# Designing a minibinder for small nuclear ribonucleoprotein G

The target is small nuclear ribonucleoprotein G from Conoidasida.

Target sequence: MPSVIGKAGPPADLRRFMEKRLDVHLSGGRRVVGVMRGYDTFMNVVLDNALELRGRPGSKQVERNELGMVVIRGNSILDWECLDKVRP

Starting binder: GKDLIANLFNEKNGKPKIDAPAAKEFLSDLFKRAGEPKSKVKAEITAVDDKSVRLSLEAGGKPVLEMTFSARDKKTAARTAKLFLKAAKEALQ

Folding the sequences together gives this model.
Amino acid sequence: MPSVIGKAGPPADLRRFMEKRLDVHLSGGRRVVGVMRGYDTFMNVVLDNALELRGRPGSKQVERNELGMVVIRGNSILDWECLDKVRP
Amino acid sequence: GKDLIANLFNEKNGKPKIDAPAAKEFLSDLFKRAGEPKSKVKAEITAVDDKSVRLSLEAGGKPVLEMTFSARDKKTAARTAKLFLKAAKEALQ
Repeated sequence: MPSVIGKAGPPADLRRFMEKRLDVHLSGGRRVVGVMRGYDTFMNVVLDNALELRGRPGSKQVERNELGMVVIRGNSILDWECLDKVRP
Repeated sequence: GKDLIANLFNEKNGKPKIDAPAAKEFLSDLFKRAGEPKSKVKAEITAVDDKSVRLSLEAGGKPVLEMTFSARDKKTAARTAKLFLKAAKEALQ
């Protein structure tokens, strides 16, 4: 179960999610899952071991693309959720 | 742009390598927002705590990027920041 769900906007707490797995939902229906290794004040985010998911949810034709380490532009993020537990 | 994800690194034989075209595209967009790309660029990497560092880029006295990197220790975080800085330098050439 996801621990925390975030929205695009001025995030004060990205530091809490360092080294946690994030499921990032992007404009255009794209999703990227990876471990957060970096961020800035504009919500540009660095993910490691990143995997891009393409396709309809529940479809048998979901494509998975290994991306390695990537930067996701903050302007492209619709929302995201942390897949790991976050300490209070 | 067209590509929502800037893949600045890839791995070959277990070593991360900079994807220079992707780095140029991402950084060019950031420098465009700063107003005077490629002039008087300064970069610093500063320790934040035991596990993180901050990379700061300025162009013409204006901040372009302030990104915090974290890893299991500060040395590993600094290595990631230095790879990003190398991409920035290559984009500015």

All structures and binding effects here are predicted from modelled interfaces, not measured.

## The binder's first and sixth strands

Leu4, in strand 1 of the starting template, only grazes the target around Leu26 and Arg73. Does L4P weaken or strengthen the predicted grip?

Neither, so the template stays. Pro4 rests against the target's Leu26 and Ser76 and forms a backbone hydrogen bond with Arg73. These gains may offset proline's poor fit in a strand.

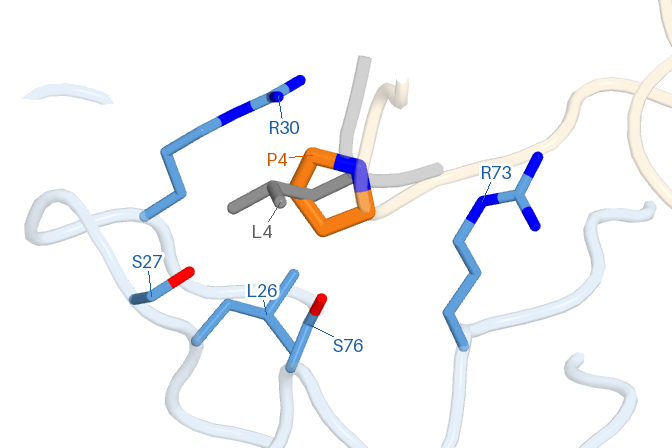
L4P near the target's Leu26, Arg73 and Ser76, with the old side chain gray, the new one orange and target residues blue. These views use one predicted model apiece and draw its polar contacts as dashes; the discussion ignores those that don't recur across predictions.

Thr68, in strand 6, touches the target's Met18 and Tyr39, bonding to the latter's backbone. Before I order T68I, does it hurt predicted binding?

No, it helps, and this design becomes the template. The binder shifts: Ile68 contacts Met18 and Glu19, and its backbone now pairs with the target's Arg37. Binder Val64 gains a backbone bond to Thr41, and Glu66 a salt bridge to Arg15. Isoleucine probably suits Met18's nonpolar side chain, though the new strand alignment may matter as much.

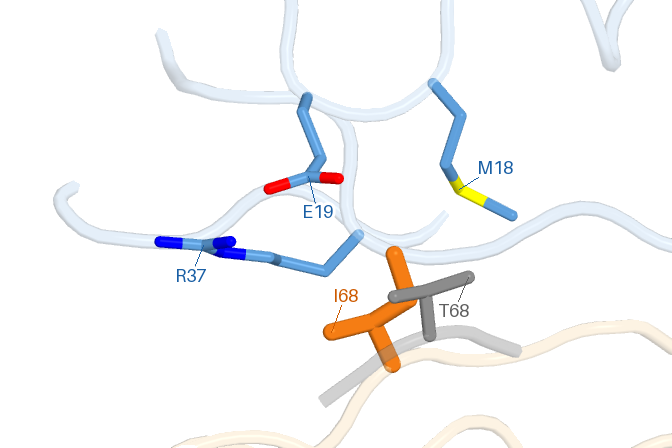
T68I beside the target's Met18, Glu19 and Arg37, with the old binder laid onto the new pose.

Besides that salt bridge, binder Glu66 packs and hydrogen-bonds against the target's Tyr39. True or false: with E66S, predicted binding falls below the template's?

True, so Glu66 stays. Ser66 keeps only the backbone bond to Tyr39. Losing both charge and reach likely costs this template, and serine is only a modest strand former.

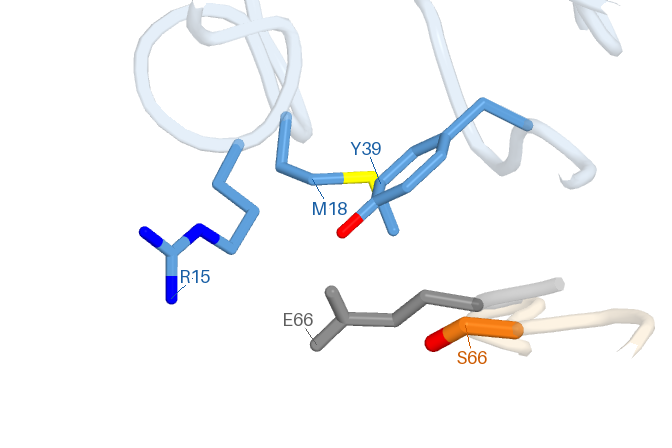
E66S with the target's Arg15, Met18 and Tyr39.

In the same strand, Val64 bonds to the target's Thr41 backbone, while Ser70 hardly reaches Arg37. Does the V64I/S70R design hold on as well in the model?

Yes, and even better, so both mutations enter the template. Ile64 adds packing against Thr41. Arg70 forms a salt bridge with the target's Glu19 and lies along Arg37, despite their like charges. Across the interface, binder Leu4 gains contact with Val70, and Ala6 and Asn7 with Leu67. Either mutation could account for the improvement.

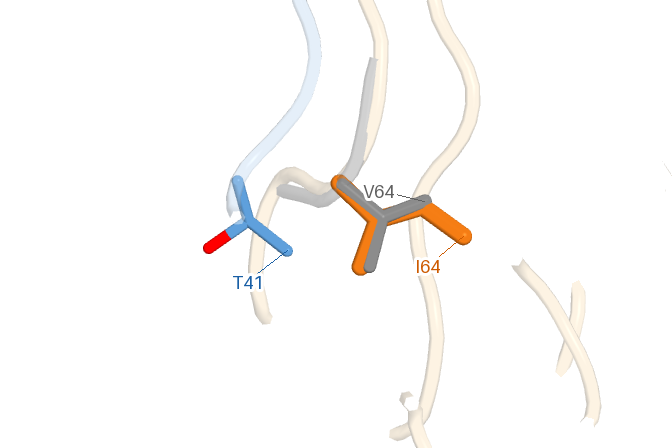
V64I beside the target's Thr41.

## The binder's second strand and first helix

Phe9, in strand 2, leans on the target's Met69. What is the net predicted effect of F9V?

A gain in binding, making this the new template. Val9 still touches Met69, and the binder's Leu8 now packs there too. A compact, beta-branched side chain favors a strand and may let its neighbor settle closer.

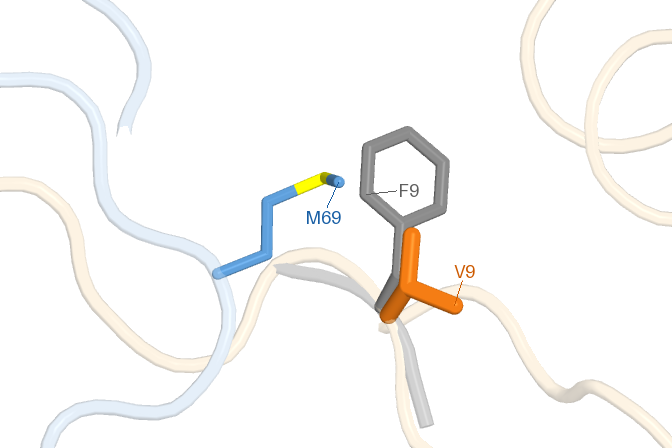
F9V beside the target's Met69.

Phe26, in helix 1, sits against the target's Val71. Would F26H likely compromise the hold?

Yes, the predicted loss is large, and the mutation is dropped. The model finds no reliable binding pose, so the new contacts are unknown. A smaller, polar ring is presumably a poor substitute beside nonpolar valine.

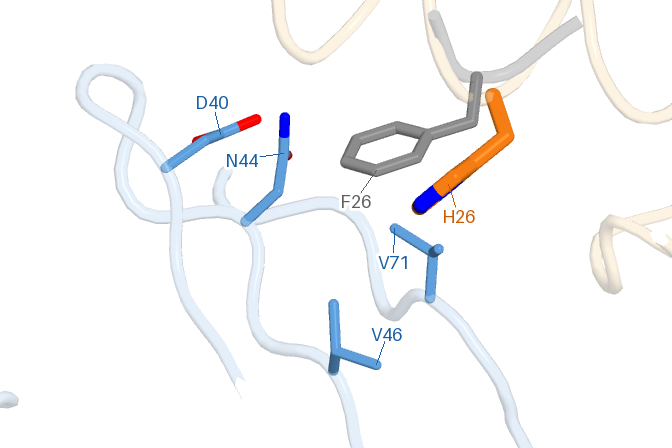
F26H laid onto the earlier design's pose, near the target's Asp40, Asn44, Val46 and Val71.

Further along the helix, Asp29 forms a salt bridge with the target's Arg73. Does D29L loosen or tighten the modelled grip?

Neither, and the template keeps Asp29. Leu29 scarcely touches Arg73, which suggests the bridge adds little. Water often competes effectively with such charge pairs.

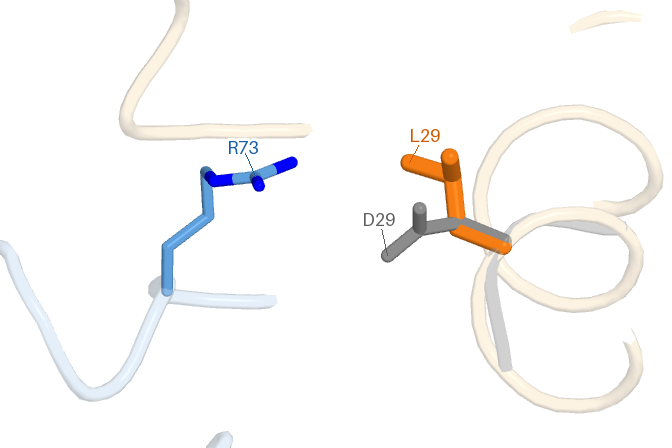
D29L beside the target's Arg73.

F26M replaces the binder's ring against the target's Val71 with a flexible chain. Before it goes on the order sheet, is binding expected to suffer?

Yes, severely, so Phe26 stays. Met26 reaches Val71 and Arg73, but the binder shifts, and its Leu4 and Ala6 lose their packing on Val70 and Leu67. Being nonpolar is apparently not enough; phenylalanine's rigid bulk may hold the pose together.

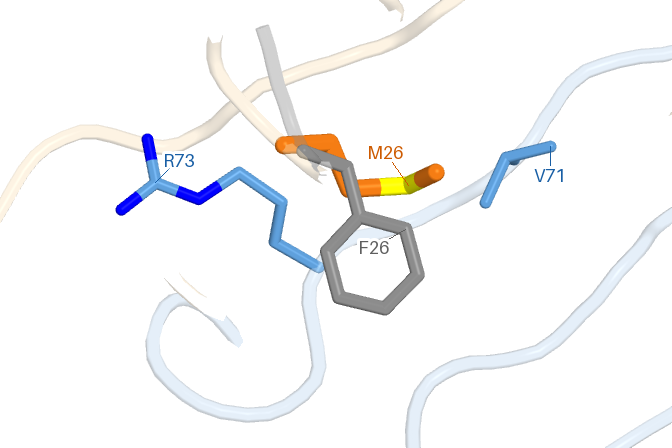
F26M with the target's Val71 and Arg73, the old binder laid onto the new pose.

Binder Val9 rests on the target's Met69. True or false: V9I binds less well in the prediction?

False, it binds about as well, and the template is unchanged. Ile9 makes the same contact. Both residues are beta-branched, and the extra carbon seems to add nothing.

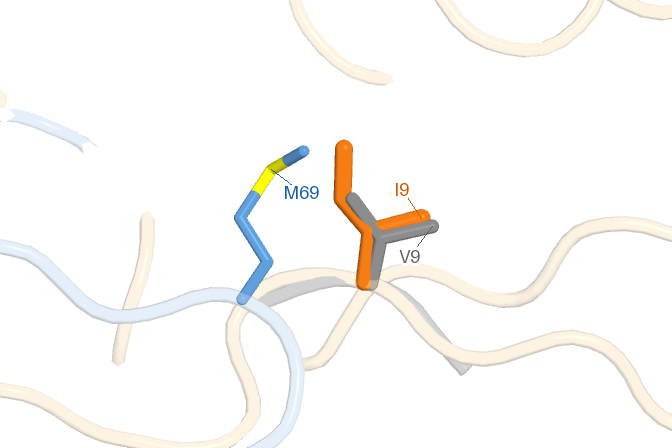
V9I beside the target's Met69.

## The binder's strands and the loop at Leu8

Binder Leu4 now nestles among the target's Leu26, Val32, Val70 and Ile72, while Glu66 contacts Met18 and Tyr39. Is L4P/E66V predicted to hold on as well as before?

Yes, about as well, so the template stands. Pro4 moves to Arg73 and Ser76, while binder Ile5 takes over Leu26 and Val70, perhaps compensating. Val66 keeps just the backbone bond to Tyr39. This may be tolerated because valine favors strands and the template already lacks the Arg15 salt bridge.

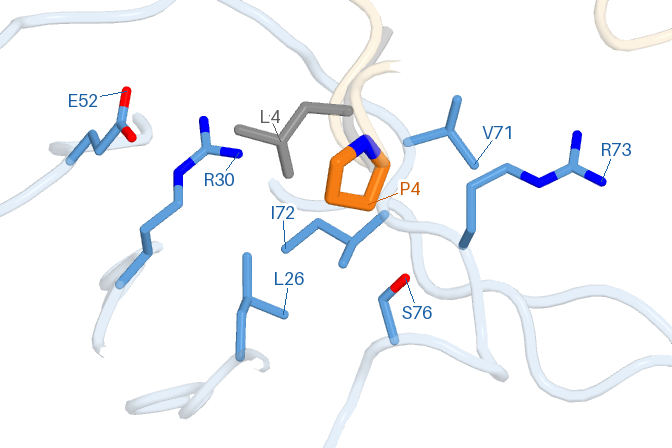
L4P with target residues including Leu26, Ile72, Arg73 and Ser76.

Leu8, in a binder loop, meets the target's Met69 through both side chain and backbone. What net effect is computed for L8V?

A loss in binding, so Leu8 stays. Val8 keeps both contacts and adds Val71, but binder residues 4, 6 and 7 lose their contacts with Val70 and Leu67. The change of shape probably disturbs the preceding stretch of binder.

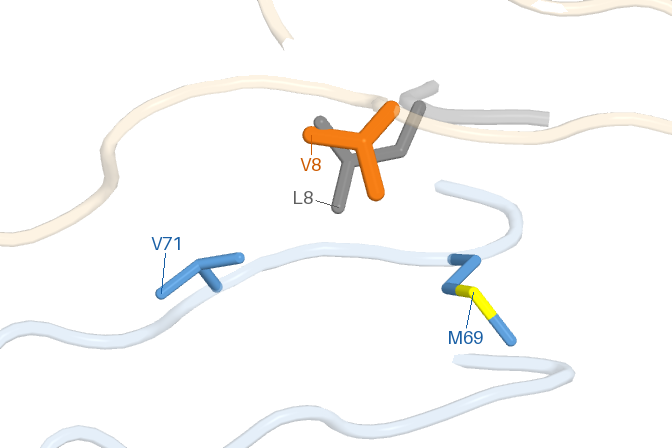
L8V with the target's Met69 and Val71.

Binder Ile68 touches the target's Met18 and Glu19 and pairs with Arg37's backbone. Would I68V likely compromise the hold?

Unlikely; the predicted hold is about the same, and Ile68 remains. Val68 gives up Glu19 but keeps Met18 and the backbone bond, suggesting those two matter more.

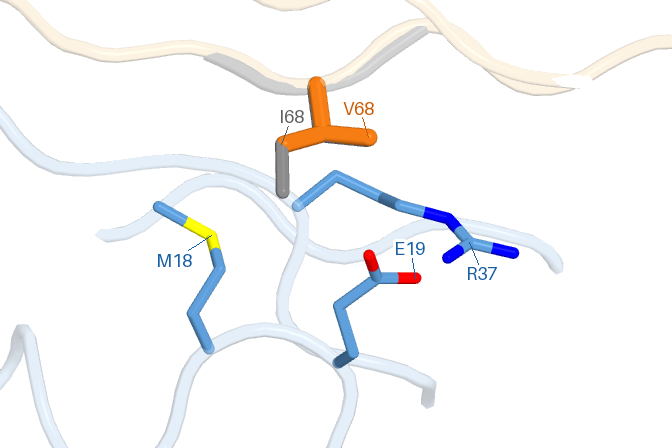
I68V with the target's Met18, Glu19 and Arg37.

Binder Leu8 and Val9 both lie against the target's Met69. Does L8Y/V9A weaken or strengthen the computed grip?

It weakens it greatly, and neither mutation is kept. Both new residues still touch Met69, and Tyr8 adds Val71, but binder Ala6 and Asn7 let go of Leu67, as with L8V. Tyrosine's bulk, alanine's weaker strand preference or both could be responsible.

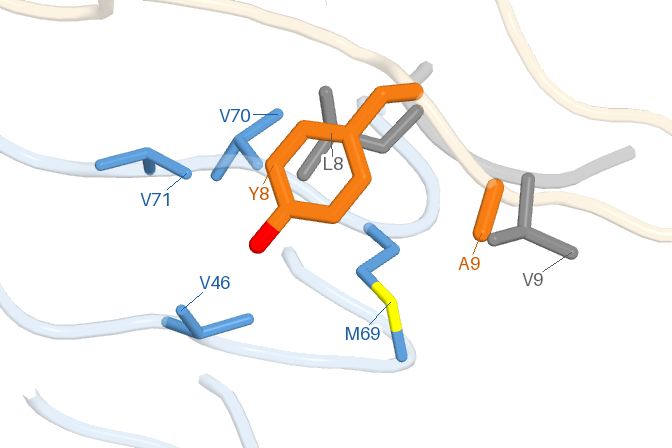
L8Y/V9A with the target's Val46, Met69, Val70 and Val71.

## The binder's N-terminus, first helix and sixth strand

Binder Lys2 makes a backbone hydrogen bond to the target's Arg73, and Phe26 covers Val71. Before I order K2A/F26A, does it hurt predicted binding?

Yes, badly, so the template stands. Ala2 has no lasting contact, and Ala26 only brushes Val71 and Arg73. The binder shifts, pulling its Leu4 off Val70 and Ile72. The other Phe26 mutations make the missing ring the likelier cause, though K2A may contribute.

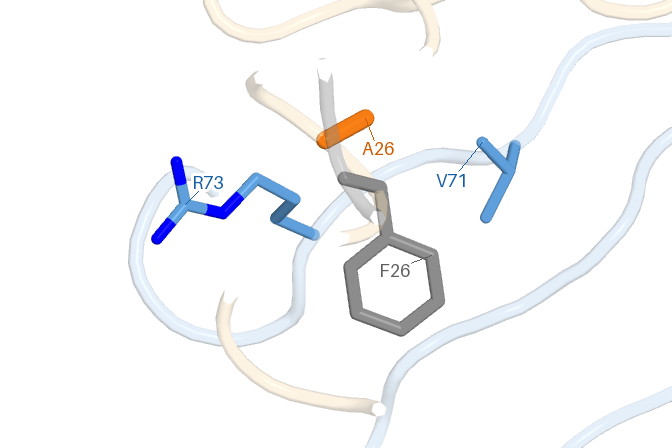
F26A with the target's Val71 and Arg73, the old binder laid onto the new pose.

Arg33, in helix 1, lies against the target's Phe42 and near the like-charged Arg73, while Met67, in strand 6, contacts Val46. True or false: R33S/M67K is predicted to bind less well?

True, far less well, and both mutations are dropped. No trustworthy pose emerges. Lysine may put a charge in a nonpolar spot, and serine is probably too short for Phe42, but their effects cannot be separated.

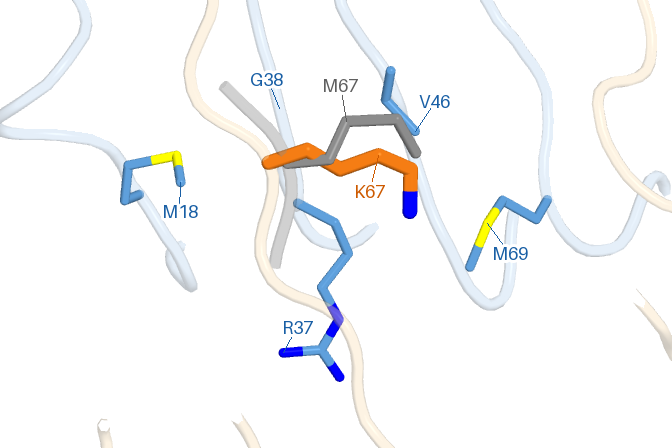
M67K with target residues including Met18, Val46 and Met69.

Binder Glu66 touches the target's Met18 and hydrogen-bonds to Tyr39. Does E66M still hold on as well in the model?

Yes, about as well, leaving the template unchanged. Met66 keeps the backbone bond and the packing against Tyr39. Glutamate's charge therefore looks dispensable in this template.

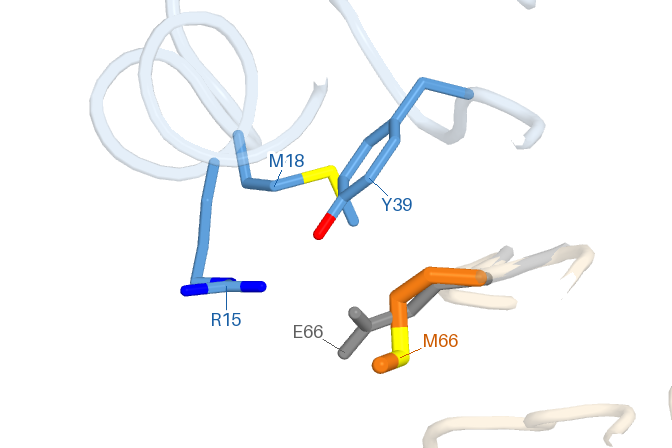
E66M with the target's Arg15, Met18 and Tyr39.

## What the target wants

The best design carries F9V/V64I/T68I/S70R and is predicted to bind far better than the starting binder, with a confidently modelled interface.

Final binder: GKDLIANLVNEKNGKPKIDAPAAKEFLSDLFKRAGEPKSKVKAEITAVDDKSVRLSLEAGGKPILEMIFRARDKKTAARTAKLFLKAAKEALQ

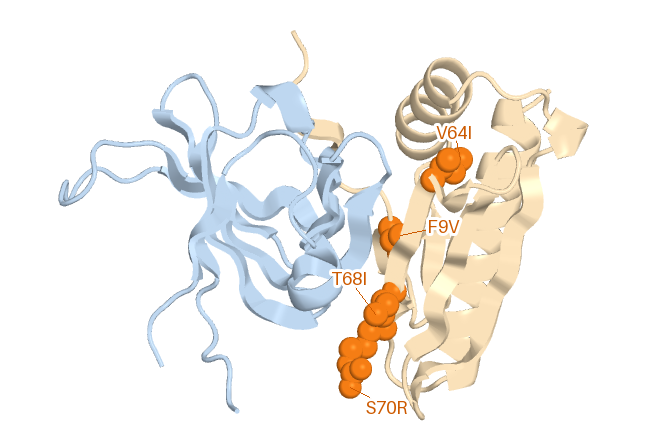
The final complex, with the target pale blue, the binder pale orange and side chains that differ from the start as orange spheres.

The predictions favor backbone pairing along two stretches of the target. Binder residues 3, 5, 7 and 8 bond along Leu67 to Arg73, while 64, 66 and 68 bond to Thr41, Tyr39 and Arg37.

Among binder side chains, they most clearly favor Phe26 against the target's Val71. They also favor leucine at 8 and valine or isoleucine at 9 against Met69, and isoleucine or valine at 68 against Met18. Ile64 and Arg70 are supported only as a pair, and Arg70's salt bridge to Glu19 is absent from the final model. Positions 4 and 29 are more forgiving, and 66 accepts methionine, or valine alongside Pro4.

The predictions argue against replacing Phe26 or Leu8, placing serine at 66, or combining Ser33 with Lys67. They also warn against judging a mutation by its own contacts: Val8 and Met26 each reach more of the target, yet predicted binding falls as other parts of the binder lose their hold.